# Design review: a nanobody against a CheW-like domain

This site asks a binder to cover hydrophobic side chains and exposed backbone while accommodating the charged and polar groups among them. Burying a nonpolar surface is usually favourable, but a polar group that loses its water needs a new partner. The target is a CheW-like domain-containing protein from Gammaproteobacteria, and the binder is a 124-residue nanobody. Every structure and binding outcome here is computed rather than measured.

Target sequence: MRSMRRSEPGVQESQAWRLTLGEGVQAAVSERELVHLVETPALLTVPTCPYFCQWVLVWHERLLPTIDLAAWLQGAPTAHGDRTLAGIVAYQSAPDAMPDYGALLLTKIPERLRVTDDQACELPDHPGGWRELAWSCFRQGEATLPILDLPHLFSQGLPNR

Starting nanobody: EVQLLESGGGEVQPGGSLRLSCAASGFTISDYEMSWYRQAPGKQREWVSYINDFGFTWYAESVKGRFTISRDNAKNTLYLQMSSLRAEDTAVYYCAKLKVVIGGLSQPQTPYVWGQGTLVTVKP

Folding the sequences together gives this model.
């Protein structure tokens, strides 16, 4: 949960990363949550895992759970070719816990954004399922960007769709 | 024989600053993930700050913006720069060498080796 940053009085501007998860599927994470980008990631298939999290990513001798959020949103494997880009994310399960790592499959290089509290908006209705992935949302120009709930995604897991 | 020796603790007024040091021997500090923990009298030891083997840092919410973790690889030493100190920061501070417990999926980092600690007292 990202409540510690939201509760700071007087903050009018925050930094974030726009992630492109798939065709027409974008979301955001906070600036500190995106640690590294990996091109041509070393993915190992995990038997019996759901279609949206079939892999672990080998990163600096760690095995990171890897999620294809676009696949989860559409309820089926994506039609993408070889996976060529992943974002390494870090998150804290609690405000005073050490961070954990995970990986999200991406289709484009992430973009830096500046966001302010007055940009808040409702989660998109389409595709359905954003309430399972995101705890809030903001508007940037014409785009609507759900803010991912990384501890939920990696610690509690996503239900099959 | 991995050893960690903390120093730099002492008494300070509220709002003051201290820099803690953790001299490491028996291993190369830059090859490992390191953390600072603290333990106030009568309380459980709590995590304060973390630095991974690539220099990426995290902080407990209670110290964000006031504390900075860093290391000097040439001196094989971990640091905690503390500023804007408050009474609730009074504790024995420990540095810790972490290990990752490998079990198929990513595992939380776990303290493996501890120093003996250095006392920080923030006077009322």
């Amino acid at each position: 949960m990202r409540s510690m940053r939201r509760s700071e009085p007087g903050v009018q501007e925050s930094q974030a990363w726009r992630l492109t998860l798939g065709e027409g599927v974008q979301a955001a994470v906070s600036e500190r949550e995106l640690v590294h980008l990996v091109e041509t990631p070393a993915l190992l298939t995990v038997p019996t895992c759901p279609y949206f999290c079939q892999w672990v990513l080998v990163w600096h001798e760690r095995l990171l759970p890897t999620i294809d959020l676009a696949a989860w949103l559409q309820g089926a494997p994506t039609a993408h070719g070889d996976r060529t880009l992943a974002g390494i994310v870090a998150y804290q399960s609690a405000p005073d816990a050490m961070p954990d790592y995970g990986a999200l499959l991406l289709t484009k290089i992430p973009e830096r954004l500046r966001v302010t509290d007055d940009q808040a908006c409702e989660l998109p209705d389409h595709p359905g399922g954003w309430r399972e992935l995101a705890w809030s949302c903001f508007r940037q120009g014409e785009a609507t960007l759900p803010i991912l709930d990384l501890p939920h995604l990696f610690s509690q897991g996503l239900p099959n769709r | 024989e991995v050893q960690l020796l903390e120093s730099g603790g002492g008494e300070v007024q509220p709002g003051g600053s201290l820099r803690l040091s953790c001299a490491a021997s028996g291993f190369t500090i830059s090859d490992y993930e390191m953390s600072w923990y603290r333990q106030a009298p009568g309380k459980q030891r709590e995590w304060v700050s973390y630095i991974n083997d690539f220099g990426f840092t995290w902080y407990a919410e209670s110290v964000k913006g006031r504390f900075t973790i860093s290391r000097d690889n040439a001196k094989n030493t971990l640091y905690l720069q503390m500023s804007s100190l408050r009474a609730e920061d009074t504790a024995v501070y420990y540095c810790a060498k972490l290990k990752v417990v490998i079990g198929g999926l990513s595992q939380p980092q776990t303290p493996y080796v501890w120093g003996q600690g250095t006392l920080v007292t923030v006077k009322p």

Numbering runs sequentially along each chain and follows no antibody scheme. Every swap is in the binder, and each variant is built on the best design so far.

## CDR1 and CDR3 around target Arg62

The swap p.Glu33Ser replaces a CDR1 glutamate that forms a salt bridge with target Arg62. I'd call it a predicted loser for binding. The variant has no reliably modelled pose, but the likely cost is the salt bridge, which a short, neutral serine cannot make. The binder keeps Glu33.

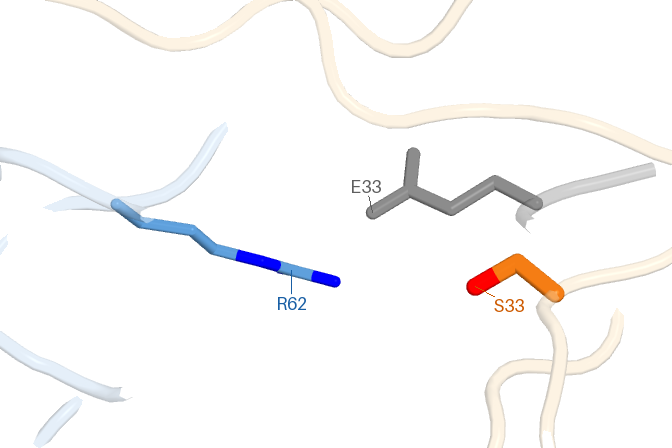
The p.Glu33Ser swap beside target Arg62, with the old side chain in gray, the new one in orange and the target in blue. Only one of the repeated predictions is pictured each time, with dashes for its possible hydrogen bonds; some don't hold up in repeat predictions, and the text doesn't count them.

In CDR3, p.Gln109Asn shortens a side chain that lightly brushes target Arg62 and the stretch from Met98 to Tyr101. Under this variant, interaction with the target is predicted to be essentially unaffected. The asparagine hydrogen-bonds to target Arg62 and rests against Met98, yet these contacts bring no evident advantage, so the binder retains Gln109.

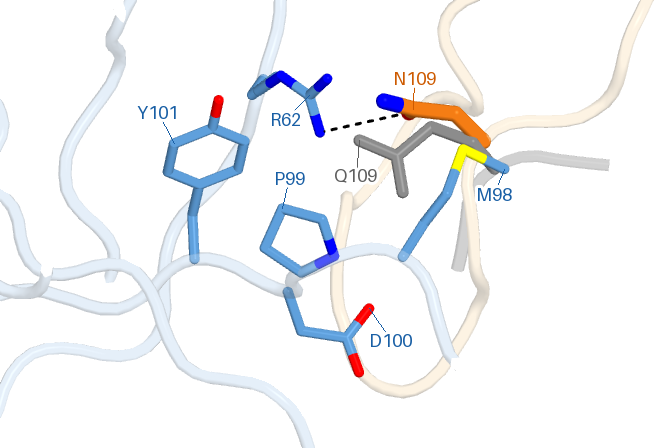
The p.Gln109Asn swap among target Arg62, Met98, Pro99, Asp100 and Tyr101.

With p.Glu33Arg, the acid paired with target Arg62 becomes a base. Taken alone, this variant is expected to bind far less tightly than the best design so far. Its placement is uncertain, though repulsion between two arginines would explain why reversing the charge costs more than removing it. The starting design stands.

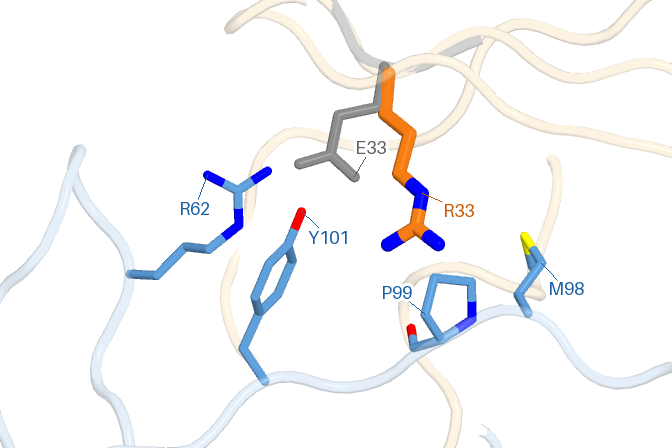
The p.Glu33Arg variant laid onto the earlier pose, near target Arg62, Met98 and Tyr101.

## CDR2 and CDR3 near target Tyr101 and Leu63

The next variant combines p.Asn52Arg and p.Gly104Ser. The CDR2 asparagine hydrogen-bonds to target Tyr101, while the CDR3 glycine grazes target Leu63. On the prediction, I'd call the pair a loser, and neither swap is kept. No dependable pose emerges. Arginine may disrupt the hydrogen bond, or serine may restrict the loop, but their effects cannot be separated.

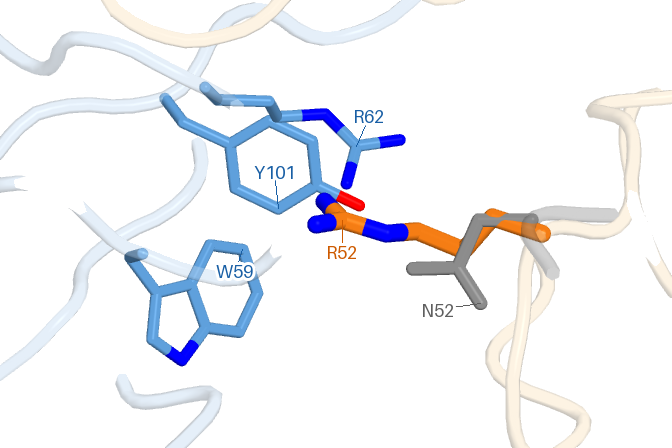
The p.Asn52Arg swap laid onto the earlier pose, with target Trp59, Arg62 and Tyr101.

Within CDR3, p.Leu105Gln comes with p.Gln107Asn. The leucine only skims target Val56 and Leu63, and binder Gln107 has no consistent partner. Under this variant, interaction with the target is predicted to be favoured, and both swaps carry forward.

Binder Gln105 hydrogen-bonds to target Tyr91 and the backbone of Phe154, and lies against Phe154 and Ser155. Binder Asn107 just reaches target Arg62, while framework Trp47 loses its packing against target Pro99. The new hydrogen bonds plausibly help, but the result belongs to the pair.

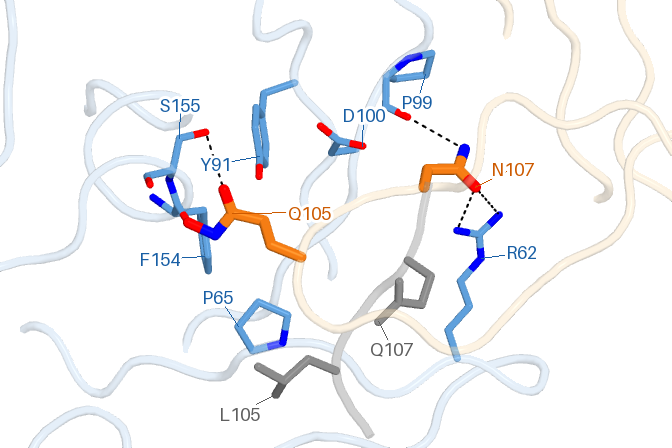
The p.Leu105Gln and p.Gln107Asn swaps, with the old binder laid onto the new pose, near target Arg62, Tyr91, Phe154 and Ser155.

## The surface over target Met98 and Pro99

In CDR2, p.Tyr50His is paired with p.Asp53Thr. The tyrosine covers target Met98 and Pro99 and hydrogen-bonds to Tyr101, and the aspartate hydrogen-bonds to target His60. Taken together, the swaps are expected to leave binding far weaker than in the best design so far, and both are dropped. The complex cannot be modelled with confidence. Both sets of contacts may be disturbed, in unknown proportion.

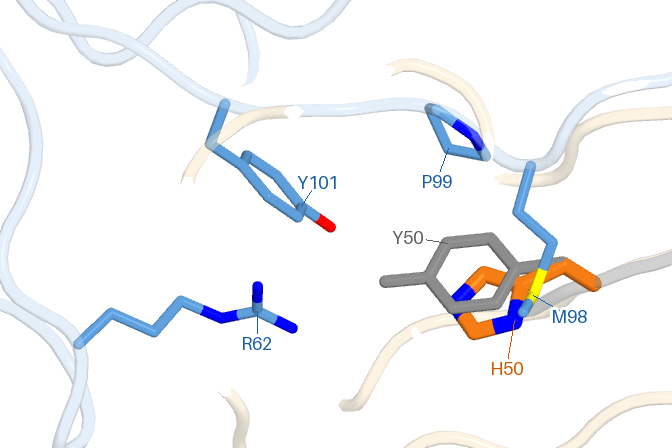
The p.Tyr50His swap laid onto the earlier pose, with target Met98, Pro99 and Tyr101.

The single swap p.Tyr50Trp enlarges that same ring over target Met98 and Pro99 and removes its hydroxyl. I'd call it a loser for modelled binding. Tryptophan packs against target Met98, Pro99 and Tyr101, but lacks the hydrogen bond to Tyr101. Binder Glu33 now bonds to that residue, and binder Trp47 regains target Pro99. These additions apparently cannot replace the fit and hydrogen bond of tyrosine, which stays.

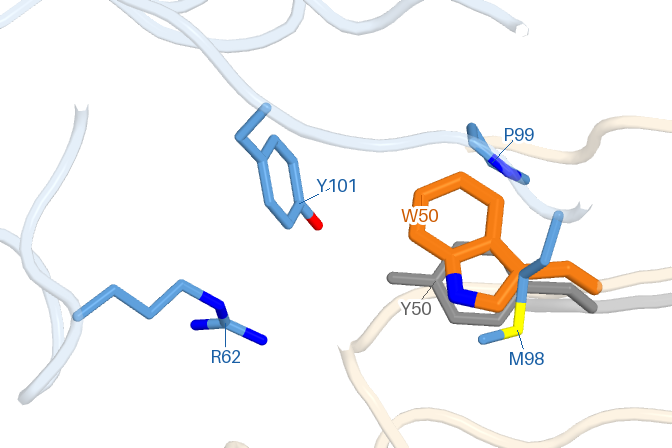
The p.Tyr50Trp swap beside target Arg62, Met98, Pro99 and Tyr101.

Another variant joins p.Ser35Asp, at a CDR1 serine just touching target Met98, with p.Val100Tyr, at a CDR3 valine resting on target Arg62. Under these swaps, interaction is predicted to be strongly disfavoured, and neither is retained. There is no trustworthy pose to inspect. A charge buried beside methionine could be responsible, as could a large ring crowding the arginine.

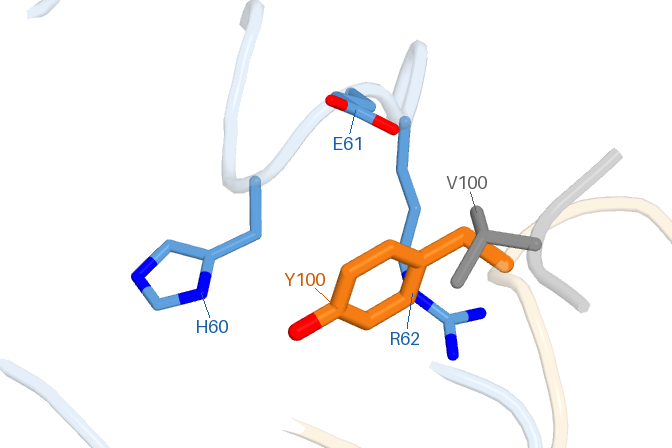
The p.Val100Tyr swap laid onto the earlier pose, near target His60, Glu61 and Arg62.

The swap p.Pro108Gly changes a CDR3 residue with no lasting target contact. Taken alone, this variant is expected to bind more tightly than the best design so far, and it takes over that role. Glycine makes no steady contact either, but its neighbours gain hydrogen bonds to the target backbone: binder Asn107 to Tyr101, and binder Gln109 to Pro99. Releasing proline's constraint probably lets the loop settle against the target.

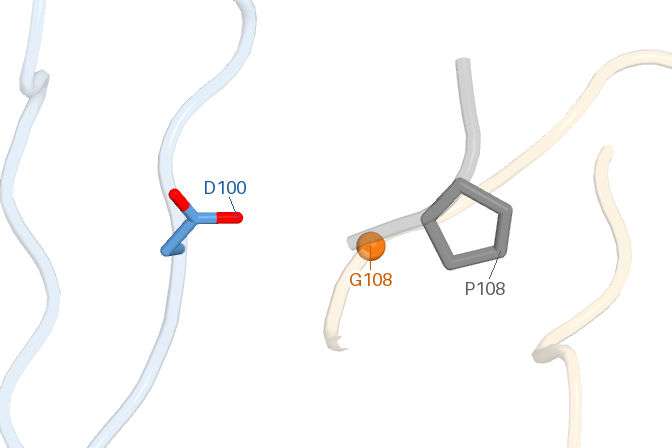
The p.Pro108Gly swap with target Asp100.

## CDR2 beside target Arg32 and His60

With p.Thr57Met, a longer, nonpolar side chain replaces a threonine that has a backbone hydrogen bond to target Arg32. I'd call this a computed loser for binding, so threonine remains. Methionine only brushes the arginine, and the bond is gone. Threonine's branched side chain may help hold the backbone in a suitable shape.

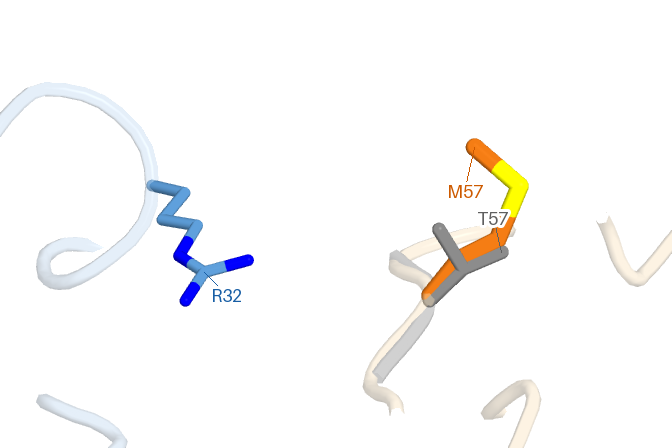
The p.Thr57Met swap beside target Arg32.

Nearby, p.Phe54Leu replaces a ring that lies against target His36, Trp59 and His60. Under this variant, the modelled interaction is favoured, and leucine carries forward. It touches the same three residues, so the contacts alone do not explain the gain. A smaller hydrophobic group may simply fit more comfortably among the target's rings.

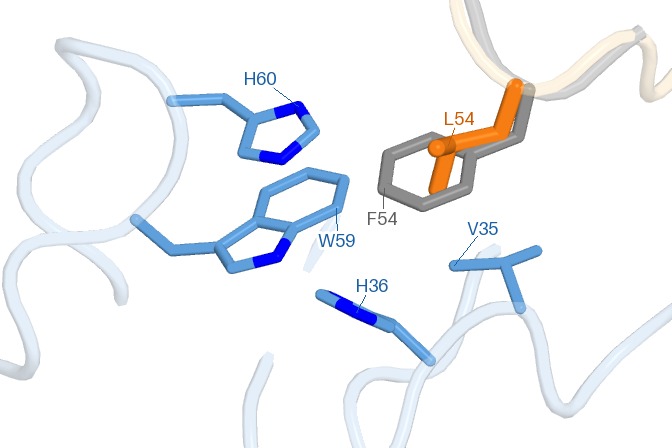
The p.Phe54Leu swap among target Val35, His36, Trp59 and His60.

## The side chains flanking target Tyr101

The swap p.Asn107Gln restores the starting residue where asparagine now packs against target Asp100 and Tyr101 and bonds to the latter's backbone. Taken alone, this variant is predicted to bind more tightly than the best design so far, and it is kept. Glutamine lies against target Leu63 instead. Its extra reach may suit the loop now that positions 105 and 108 have changed, although the contacts leave unclear why this outweighs a hydrogen bond.

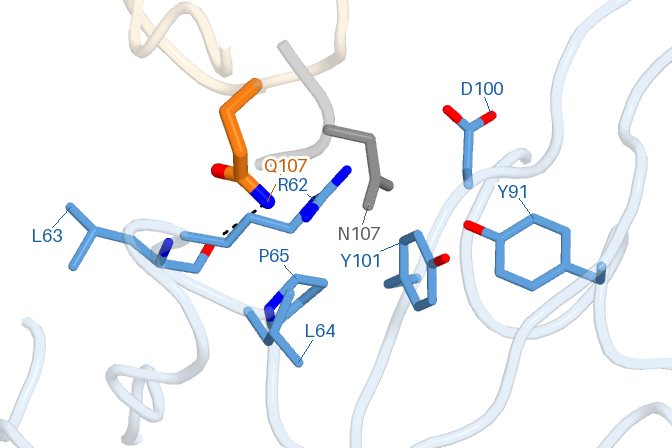
The p.Asn107Gln swap with target Leu63, Asp100, Tyr101 and their neighbours.

On this updated binder, p.Tyr50Trp again replaces the tyrosine that covers target Met98 and Pro99 and bonds to Tyr101. I'd call it a predicted loser by a wide margin. Tryptophan contacts target Pro99 and Tyr101, but gives up both the hydrogen bond and Met98.

Elsewhere, binder Glu33 gains a bond to target Tyr101, and binder Trp58 and Leu98 gain packing against target Arg32 and Met98, respectively. However, binder Tyr59 loses its backbone bond to target Gln92, and binder Glu61 its packing against target Pro95. The larger ring seems to disturb the fit beyond its own neighbourhood, and tyrosine stays.

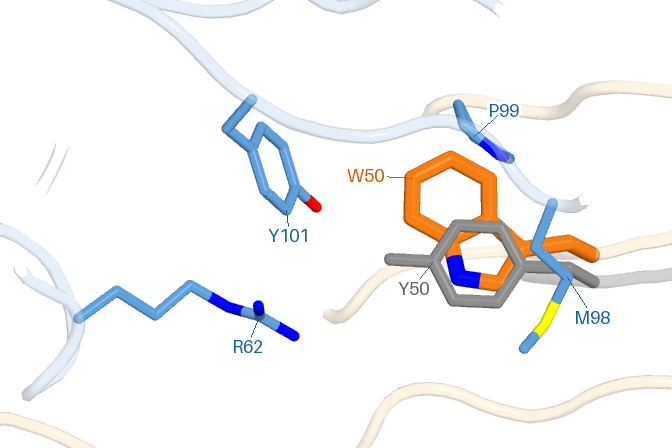
The p.Tyr50Trp swap in the updated binder, with target Arg62, Met98, Pro99 and Tyr101.

In CDR3, p.Gln109Trp replaces a glutamine that now hydrogen-bonds to target Arg62 and the Pro99 backbone while leaning on Met98. Under this variant, interaction is predicted to be heavily disfavoured, and it is set aside. Tryptophan packs against target Arg62, Met98 and Tyr101 but makes neither bond, suggesting that polar pairing matters more here than added surface.

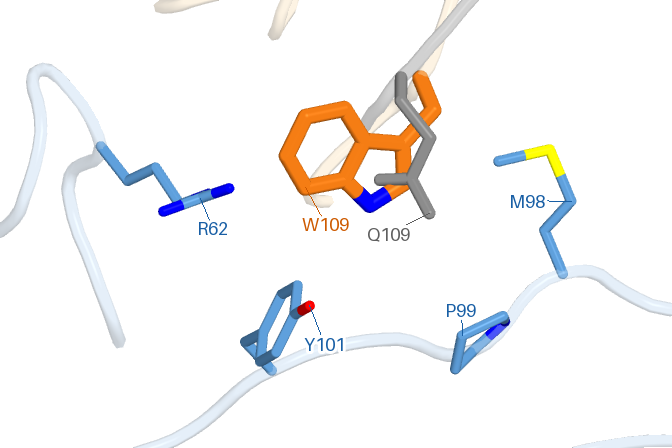
The p.Gln109Trp swap among target Arg62, Met98, Pro99 and Tyr101.

## Contacts at target His60 and Met98

The swap p.Asp53Gln lengthens and neutralizes the CDR2 residue that hydrogen-bonds to target His60. Taken alone, this variant is expected to bind less tightly than the best design so far. Glutamine touches the histidine without bonding, and binder Leu54 loses its packing there. The backbone bonds from binder Tyr59 and Glu61 to target Gln92 and Pro95 also disappear, although binder Leu98 gains packing against target Met98. Aspartate is kept, and its short polar link probably helps position CDR2.

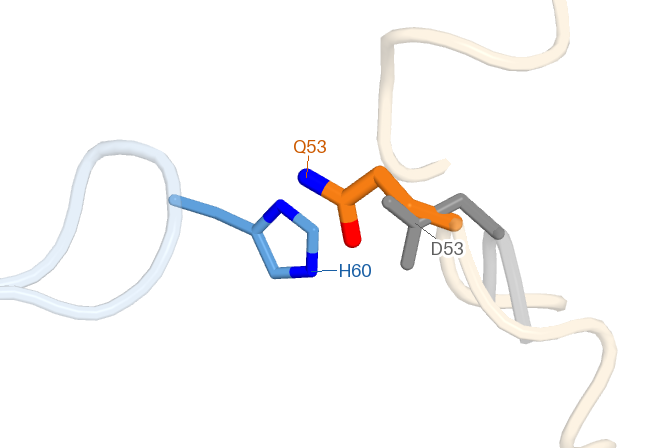
The p.Asp53Gln swap beside target His60.

With p.Ser35Ile, a branched hydrophobic group replaces the serine that grazes target Met98. Going by the prediction, I'd call it a loser, and serine stays. Isoleucine does pack against the methionine, but the pose shifts. Binder Trp47 gains a hydrogen bond to the target Asp96 backbone, and binder Ser106 gains one to target Arg62. Meanwhile, binder Tyr59 loses its bond to target Gln92, and binder Glu61 loses both bonding and packing with target Pro95. The added bulk may lever the binder off these anchors.

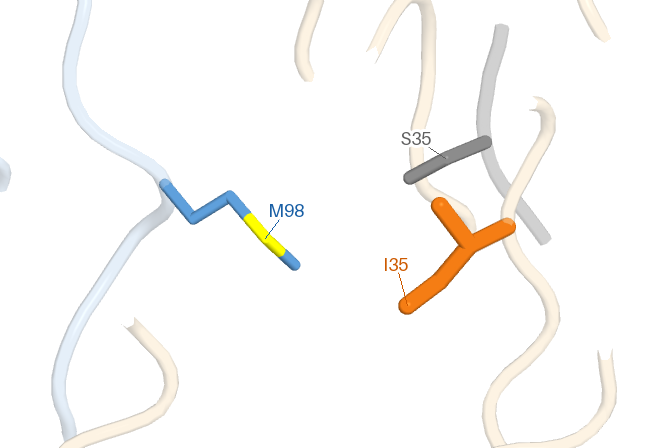
The p.Ser35Ile swap beside target Met98.

The swap p.Leu98Asn puts an amide in place of a CDR3 leucine in light contact with target Met98. Under this variant, the computed interaction is strongly disfavoured, so leucine remains. Asparagine touches the methionine just as lightly, but contacts change along the loop. Binder Val100 packs against target Glu61, and binder Gly103 and Gly104 gain backbone bonds to target Leu63 and Arg62, while binder Gln109 loses its bond to target Pro99. Leucine may support the shape of CDR3, though these changes do not fully explain so large a penalty.

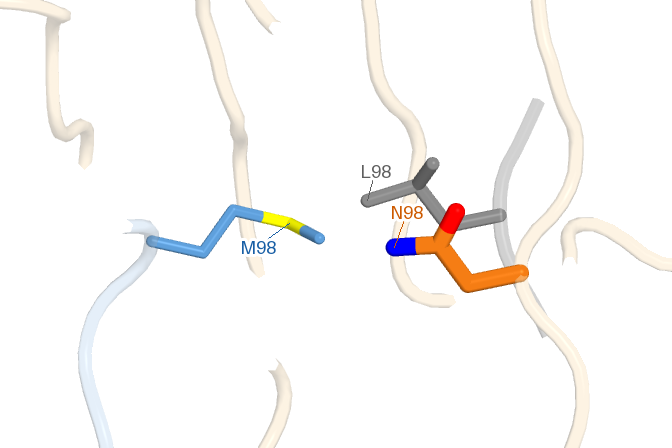
The p.Leu98Asn swap beside target Met98.

## The whole interface

The best design overall carries p.Phe54Leu, p.Leu105Gln and p.Pro108Gly, with position 107 back at glutamine. It is predicted to bind far better than the start, and its interface is modelled with confidence.

Its sequence is: EVQLLESGGGEVQPGGSLRLSCAASGFTISDYEMSWYRQAPGKQREWVSYINDLGFTWYAESVKGRFTISRDNAKNTLYLQMSSLRAEDTAVYYCAKLKVVIGGQSQGQTPYVWGQGTLVTVKP

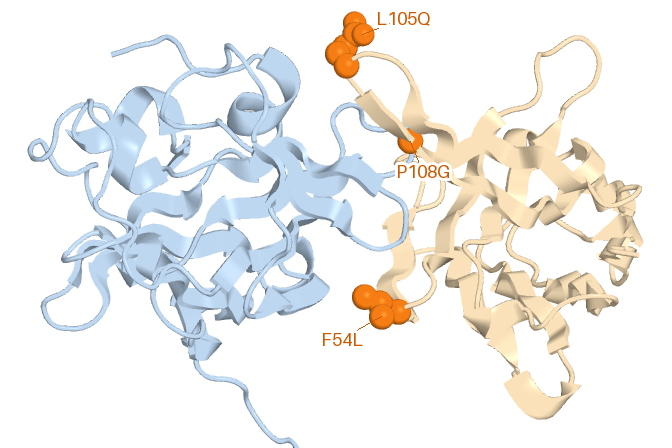
The final complex, with the target in pale blue, the binder in pale orange and side chains that differ from the start as orange spheres.

## What this target wants from a binder

The predictions favour hydrophobic packing held in place by well-matched polar groups. Target Arg62 is best met by an acid at binder position 33 and an amide at 109, with binder Val100 alongside. Target Met98, Pro99 and Tyr101 suit a tyrosine at position 50, supported by binder Trp47, Asn52 and Trp58. Around target His60, the preferred binder residues are a short, acidic Asp53 and a modestly sized, nonpolar Leu54. Binder Thr57 and the backbone bonds of Tyr59 and Glu61 appear worth preserving.

In CDR3, the predictions favour hydrophobic Leu98, flexible Gly108 and the longer amide at 107. Binder Gln105 accompanies them, but it is never tested alone, and its earlier contacts are not among the main ones in the final model.

The predictions argue against removing or reversing the charge at binder position 33, placing tryptophan at 50 or 109, putting bulky isoleucine at 35, or putting polar asparagine at 98. On this surface, extra packing seldom makes up for the hydrogen bonds it displaces.